Q: What are we starting from, and how does it sit on the target?

A: The target is an HPt domain-containing protein from Nocardioides, possibly just one domain of it. The starting design is a 63-residue minibinder with two helices, and the prediction finds no reliable placement for it on the target. All structures and binding outcomes here come from computation, and none is measured.

Q: The target sequence is: MTYDSGLLADDPRSTVGLDGPAGLDLERLEELRDLDPGSTAYLDRAIDNFEVNSAAAVAEVVALAGRRDLEGVRTTAHKIAGSALNLGARSAGEVARAVELHARDGHQAEVDGLLRDLADAMAEGRGLLRRYQATYR

The starting binder is: MRRFDGSDDAVEGFFLEMFEILIEMAFKLLERIEEEGLSEEAKRKAIKIIERQIEKFYRNFFR

In silico complex, binder last:
């Protein structure tokens, strides 16, 4: 970060264990913080939105898959993947992308086999993002 | 902001709320750029960040 570092109260050294292939994309989260230097209010709203709505979004994918609506699965998983990746929830985004691509290709059984992984990855993403918030509060 | 209910509304709310927050952040950054007279390098970096964010949401919104 080459912004005025005096606007940040703490450095992110307490983020040990949050990064990695299955963890948070910390570079992405720093990019979001760069959009509102000196404040975390918008980032906090984004994380809160993920907390509040991500489980319902996964439930919609599960319902669509249960109806064999693969086009609905594709479009819904696409939106979930984009939202998760924008917040750096890497595993949630990657699993949602896999669901999207299998749905696009007509692979009903592969979609069905990923739904638990999707729910688990989204729950992990919620937990990791909450831990990330704790590093600057 | 209220939690969305209903299956389709929850997914659209999840996506649209994220998009709205991002747009508000972008406008705030643009206002700061104008107000503080940032260097040309800092302006280019900020614009690239905003562009990347908008591009990602555009792909999800207008696919």
């Amino acid at each position: 970060m080459t912004y005025d570092s005096g606007l940040l109260a703490d450095d992110p050294r307490s983020t040990v264990g949050l990064d990695g292939p299955a963890g948070l994309d910390l570079e992405r989260l720093e990019e979001l913080r760069d959009l509102d230097p000196g404040s975390t209010a918008y980032l906090d709203r984004a994380i809160d939105n993920f907390e509040v709505n991500s489980a319902a979004a996964v439930a919609e994918v599960v319902a669509l898959a249960g109806r064999r609506d693969l086009e609905g699965v594709r479009t819904t998983a696409h939106k979930i993947a984009g939202s998760a990746l924008n917040l750096g929830a890497r595993s949630a985004g990657e699993v949602a992308r896999a669901v999207e691509l299998h749905a696009r290709d007509g692979h009903q059984a592969e979609v069905d086999g990923l739904l638990r992984d999707l729910a688990d990855a989204m729950a992990e993403g919620r937990g990791l993002l909450r831990r990330y918030q704790a590093t600057y509060r | 902001m209220r939690r969305f209910d209903g299956s389709d509304d929850a997914v659209e709310g999840f996506f649209l709320e994220m998009f709205e927050i991002l747009i508000e952040m972008a406008f705030k950054l643009l206002e700061r750029i104008e107000e503080e007279g940032l260097s040309e390098e800092a302006k280019r970096k900020a614009i690239k960040i905003i562009e990347r964010q908008i591009e990602k949401f555009y792909r999800n919104f207008f696919r």

What does the first step, I21E+L22Q in the binder's first helix, do?

A: It is expected to hurt. Two hydrophobic side chains become polar, which may remove surface suited to burial, but neither version has a dependable pose to confirm that. The starting design remains the current lead.

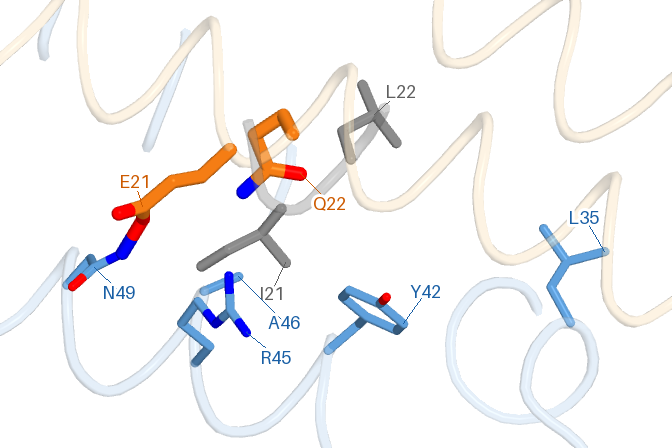
I21E+L22Q with target L35, Y42, R45, A46 and N49; in close-ups, old side chains are gray, new ones orange and target residues blue. Dashes in these pictures mark polar contacts in a single prediction; only those that persist from model to model count as bonds in the text.

Q: What about F14Q+E24W, in the same helix?

A: Computed binding goes down, and the pair is dropped. One mutation removes an aromatic ring and the other replaces an acid with a bulky ring. With the placement still uncertain, contacts cannot say which matters.

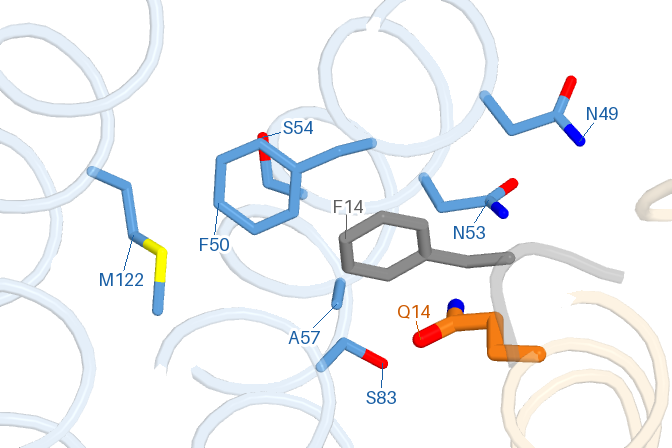
F14Q with target N49, F50, N53, S54, A57 and S83.

Q: And M25Q+R32K?

A: Predicted binding is unchanged, so neither is kept. These first-helix mutations roughly preserve length at 25 and charge at 32, and the binder still has no settled position.

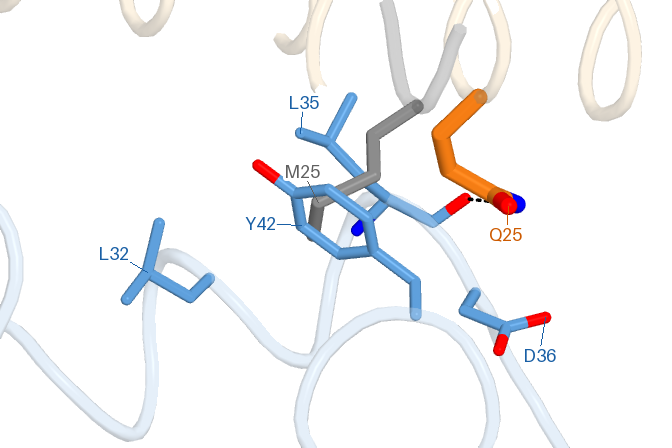
M25Q with target L32, L35, D36 and Y42.

Q: How does R32K fare alone?

A: It is about level by the score and is set aside. The pose stays unresolved. Since this swap is neutral alone, M25Q probably had little effect in the previous step too.

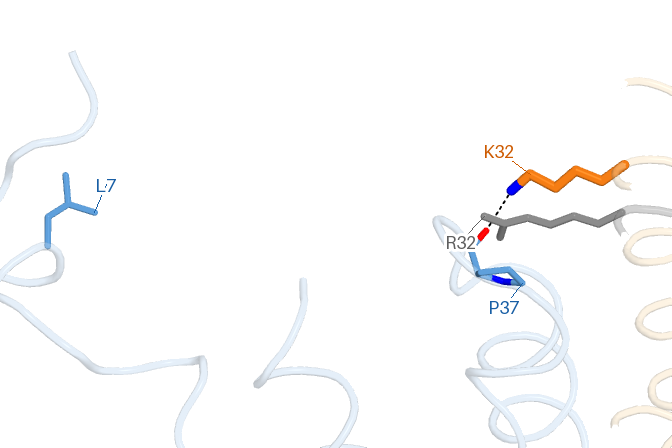
R32K with target L7 and P37.

Q: What happens with F14E+M18A?

A: That is a predicted loss, and it is discarded. Two large hydrophobic residues a helical turn apart give way to an acid and a methyl group. This plausibly weakens a binding face, though there is no trustworthy pose to check.

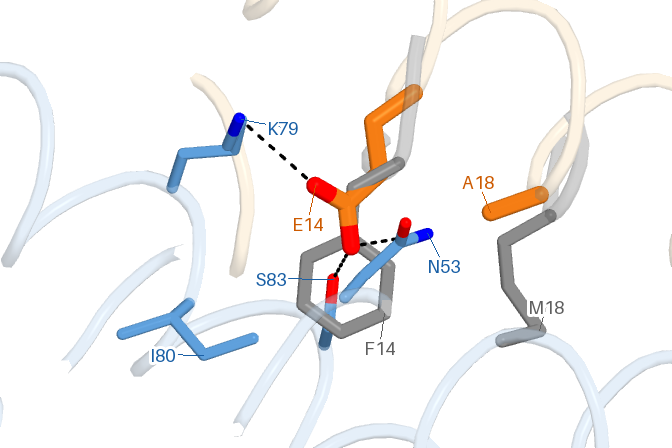
F14E+M18A with target N53, K79, I80 and S83, the old binder laid onto the new pose.

Q: What comes of E17W+K28F?

A: It is inferior by the score and goes no further. Two charged residues of the first helix turn aromatic without settling the pose, so extra hydrophobic bulk is apparently not enough in itself.

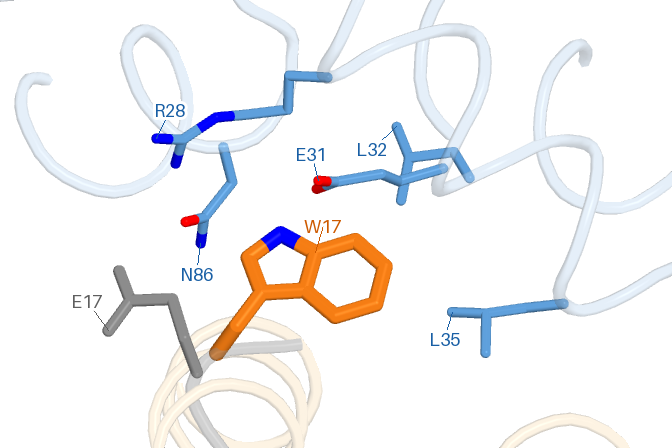
E17W with target R28, E31, L32, L35 and N86, the old binder laid onto the new pose.

Q: And F14V+I21T?

A: Predicted binding is reduced, leaving the starting design as the current lead. Both side chains shrink, and 21 gains a hydroxyl. There are no reliable contacts to read, but every pair so far that alters binder F14 or I21 has fared worse.

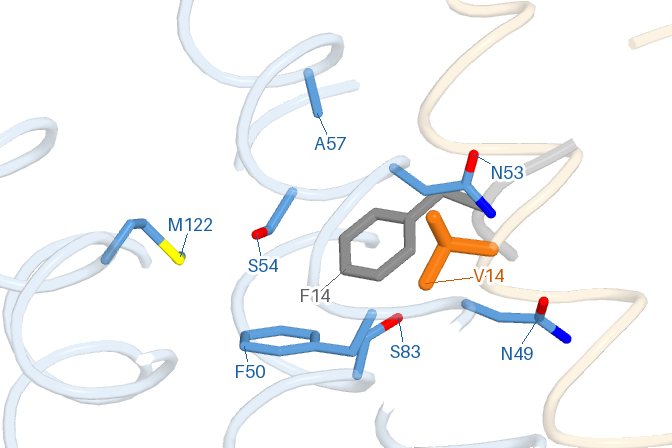
F14V with target N49, F50, N53, S54, A57 and S83.

Q: What does L29Y do, toward the end of the first helix?

A: Computed binding goes up, and this becomes the current lead. The binder now takes a definite pose, with its Y29 resting against target L35. The broad ring may cover that leucine well while tolerating partial exposure to water. As a lone mutation, it can be credited with the gain.

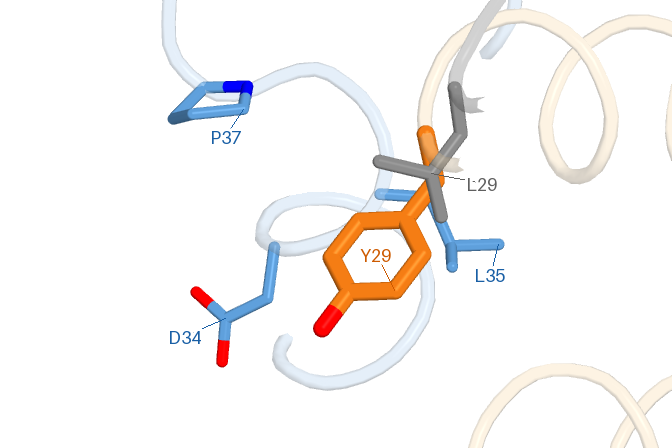
L29Y with target D34, L35 and P37.

Q: With Y29 in place, what about V11I+M25L?

A: Predicted binding stays about the same, and the pair is not adopted. Binder residue 11 still meets target A57 and E60, but trades target T76 and K79 for A56. Binder L25 keeps methionine's contacts with target L32, L35 and Y42 and adds D36. Both sites seem to tolerate a similar hydrophobic side chain.

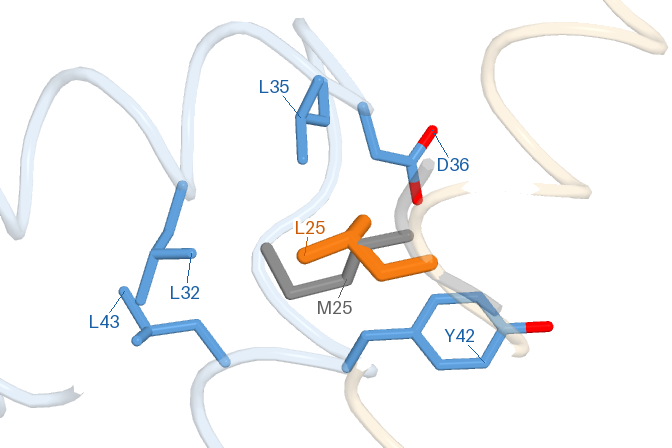
M25L with target L32, L35, D36, Y42 and L43.

Q: And E24K+F61H, one in each helix?

A: This is expected to hurt, and the current lead stands. Binder E24 lies against target Y42 and forms a salt bridge with target R45, while binder F61 touches target S83 and N86. After the mutations, the pose becomes uncertain. Lysine would face a like charge and histidine is more polar than phenylalanine, so either could be responsible.

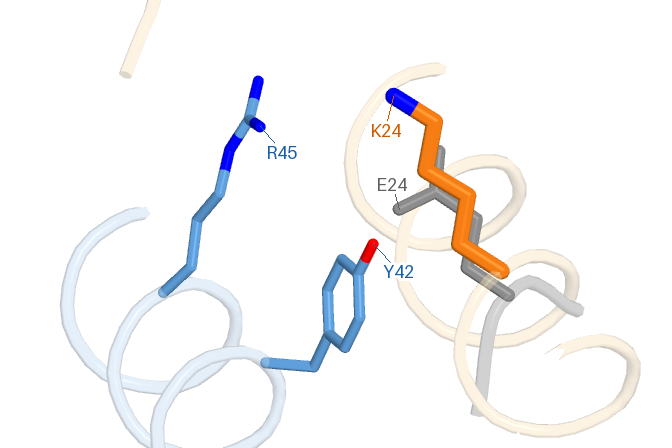
E24K with target Y42 and R45.

Q: How does E17R+I21Q turn out?

A: It is a large predicted loss and is rejected. In the current lead, binder E17 touches target N49, and binder I21 nestles against target Y42, R45 and A46. The variant loses its defined placement. Glutamine probably suits that largely nonpolar patch poorly, as the earlier polar replacements at 21 also suggest, but the charge reversal at 17 may contribute.

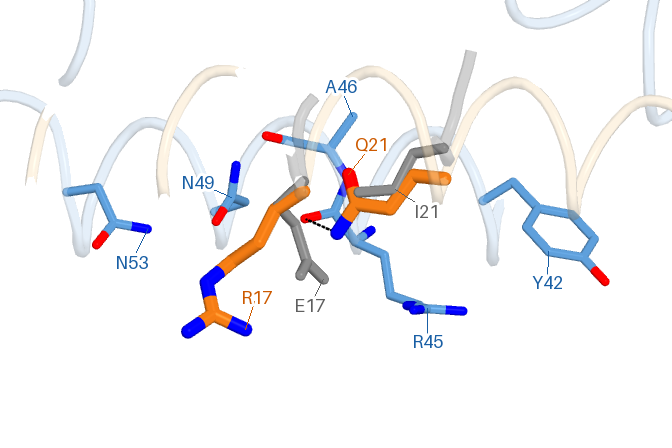
E17R+I21Q with target Y42, R45, A46, N49 and N53.

Q: What about I49K+N60Y, in the second helix?

A: The pair is superior by the score and joins Y29 in the current lead. Binder I49 only grazes target L35, whereas K49 forms a salt bridge with target D34. Binder Y60 gives up asparagine's hydrogen bond to target N86, but still contacts target G82 and N86 and extends to L85. The charge pairing, the wider ring surface or both could explain the gain.

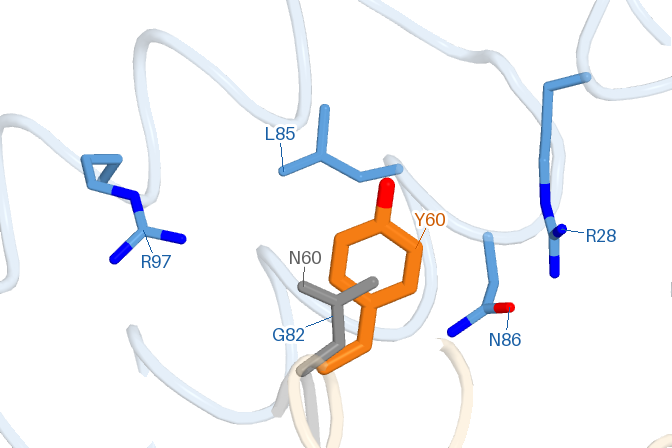
N60Y with target R28, G82, L85, N86 and R97.

Q: What does D5M+M18L bring?

A: There is no clear predicted gain or loss, so it is left out. Binder position 5, in the opening loop, has no consistent target contact either way. In the first helix, binder L18 retains target A46 and L87, loses N49 and F50, and picks up S83. Leucine appears to be an adequate substitute in this hydrophobic site.

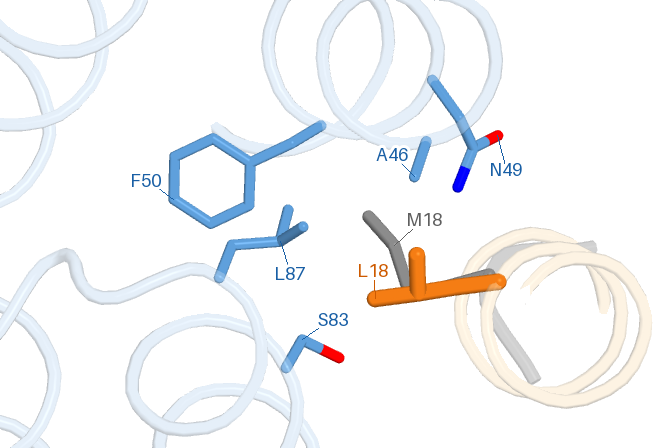
M18L with target A46, N49, F50, S83 and L87.

Q: And R3K, in the opening loop?

A: Predicted binding is essentially unchanged, and arginine stays. Both side chains touch target V52, and both are long and positive, which fits the lack of effect.

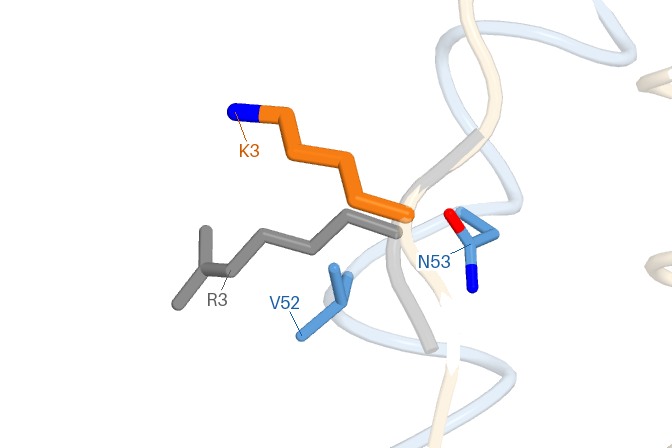
R3K with target V52 and N53.

Q: What follows from V11R+E17S?

A: Computed binding goes down, so the current lead holds. Binder V11 contacts target A57 and E60. Arginine there leaves A57, reaches target T76 and forms a salt bridge with E60, but also comes close to the positive target K79. Meanwhile binder S17 keeps little of glutamate's contact with target N49. Repulsion or the lost contacts may outweigh the new bridge.

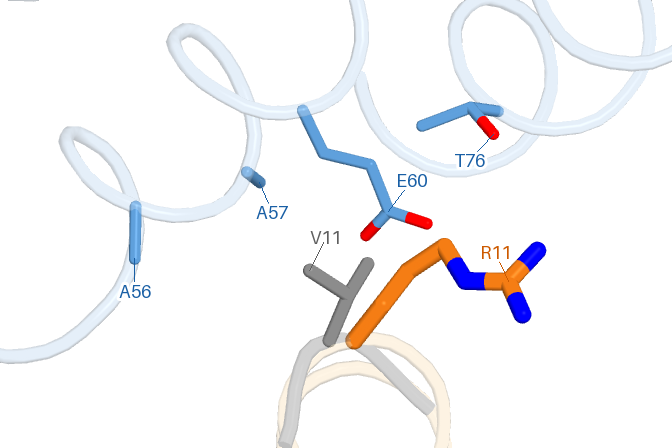
V11R with target A56, A57, E60 and T76.

Q: How about D9T+K28H?

A: Predicted binding is improved, and both enter the current lead. Binder position 9, in the loop, has no stable target contact before or after, and binder H28 leans on target Y42 as lysine did. Elsewhere, binder A10, V11 and F14 gain contacts with target A56, T76 and S83 respectively, while binder M1 and R2 lose theirs. The helix may sit better, but the mutated residues' own contacts do not explain the result.

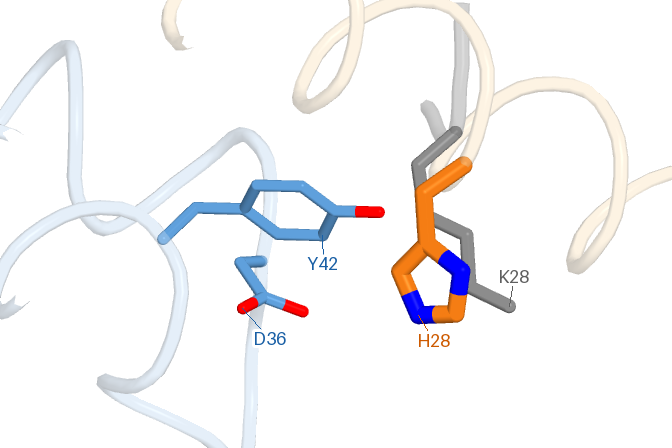
K28H with target D36 and Y42.

Q: And V11A+L22F?

A: It is expected to help and is carried forward. Binder A11 keeps its contact with target A57 and the backbone hydrogen bond to target E60, though it no longer reaches target T76. Binder F22 retains leucine's contacts with target L32 and N86 and adds L87. New hydrogen bonds also link binder T9 to target E60 and binder F57 to target N86, the latter through backbone. A smaller residue at 11 may let the helix settle while the ring fills more space at 22, but their effects are not separated.

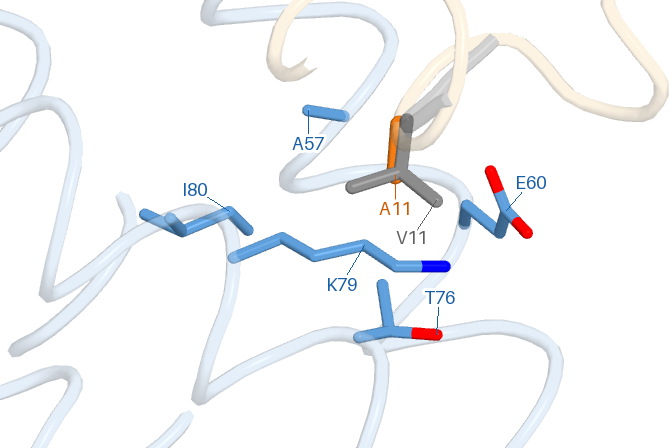
V11A with target A57, E60, T76, K79 and I80.

Q: Which design is best overall?

A: That last one, carrying D9T+V11A+L22F+K28H+L29Y+I49K+N60Y. It is far superior to the start by the score, and its interface is predicted with confidence.

Its sequence is: MRRFDGSDTAAEGFFLEMFEIFIEMAFHYLERIEEEGLSEEAKRKAIKKIERQIEKFYRYFFR

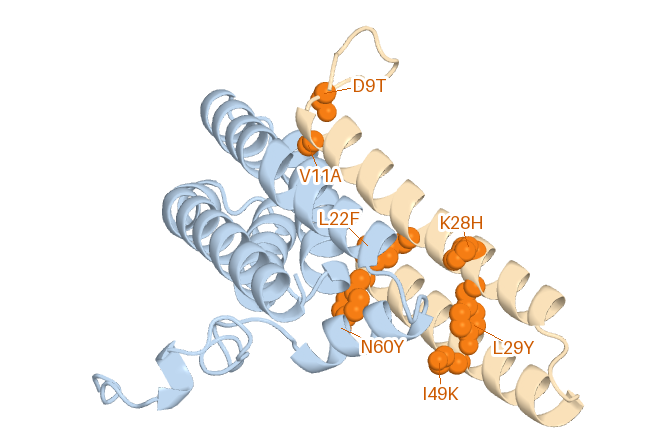
The whole final complex, with the target pale blue, the binder pale orange and side chains that differ from the start as orange spheres.

Q: So what does this target want from a binder?

A: The predictions favor a hydrophobic stripe along the first helix. Binder F14 and M18 cover the area around target N49, F50 and S83, I21 meets target Y42 and A46, and F22 reaches target L32 and L87. Binder M25 and Y29, with I50 from the second helix, gather around target L35. Leucine seems acceptable at 18 and 25, and a small residue fits at 11. Aromatic rings at binder 60 and 61 cover the target's G82 to N86 stretch.

Around that core, the models favor matched polar partners. Binder E24 pairs with target R45 and binder K56 with target E31. Binder T9 hydrogen-bonds to target E60, H28 to target D36, and Q53 to target R28 and E31. Binder K49 ends up hydrogen-bonded to the backbone of target D34.

The predictions argue against smaller or polar residues at binder 14 and 21, replacing E17, and a positive charge at 11 or 24. Each of those was tried only alongside another mutation, so these warnings are less certain than the predicted benefit of tyrosine at 29.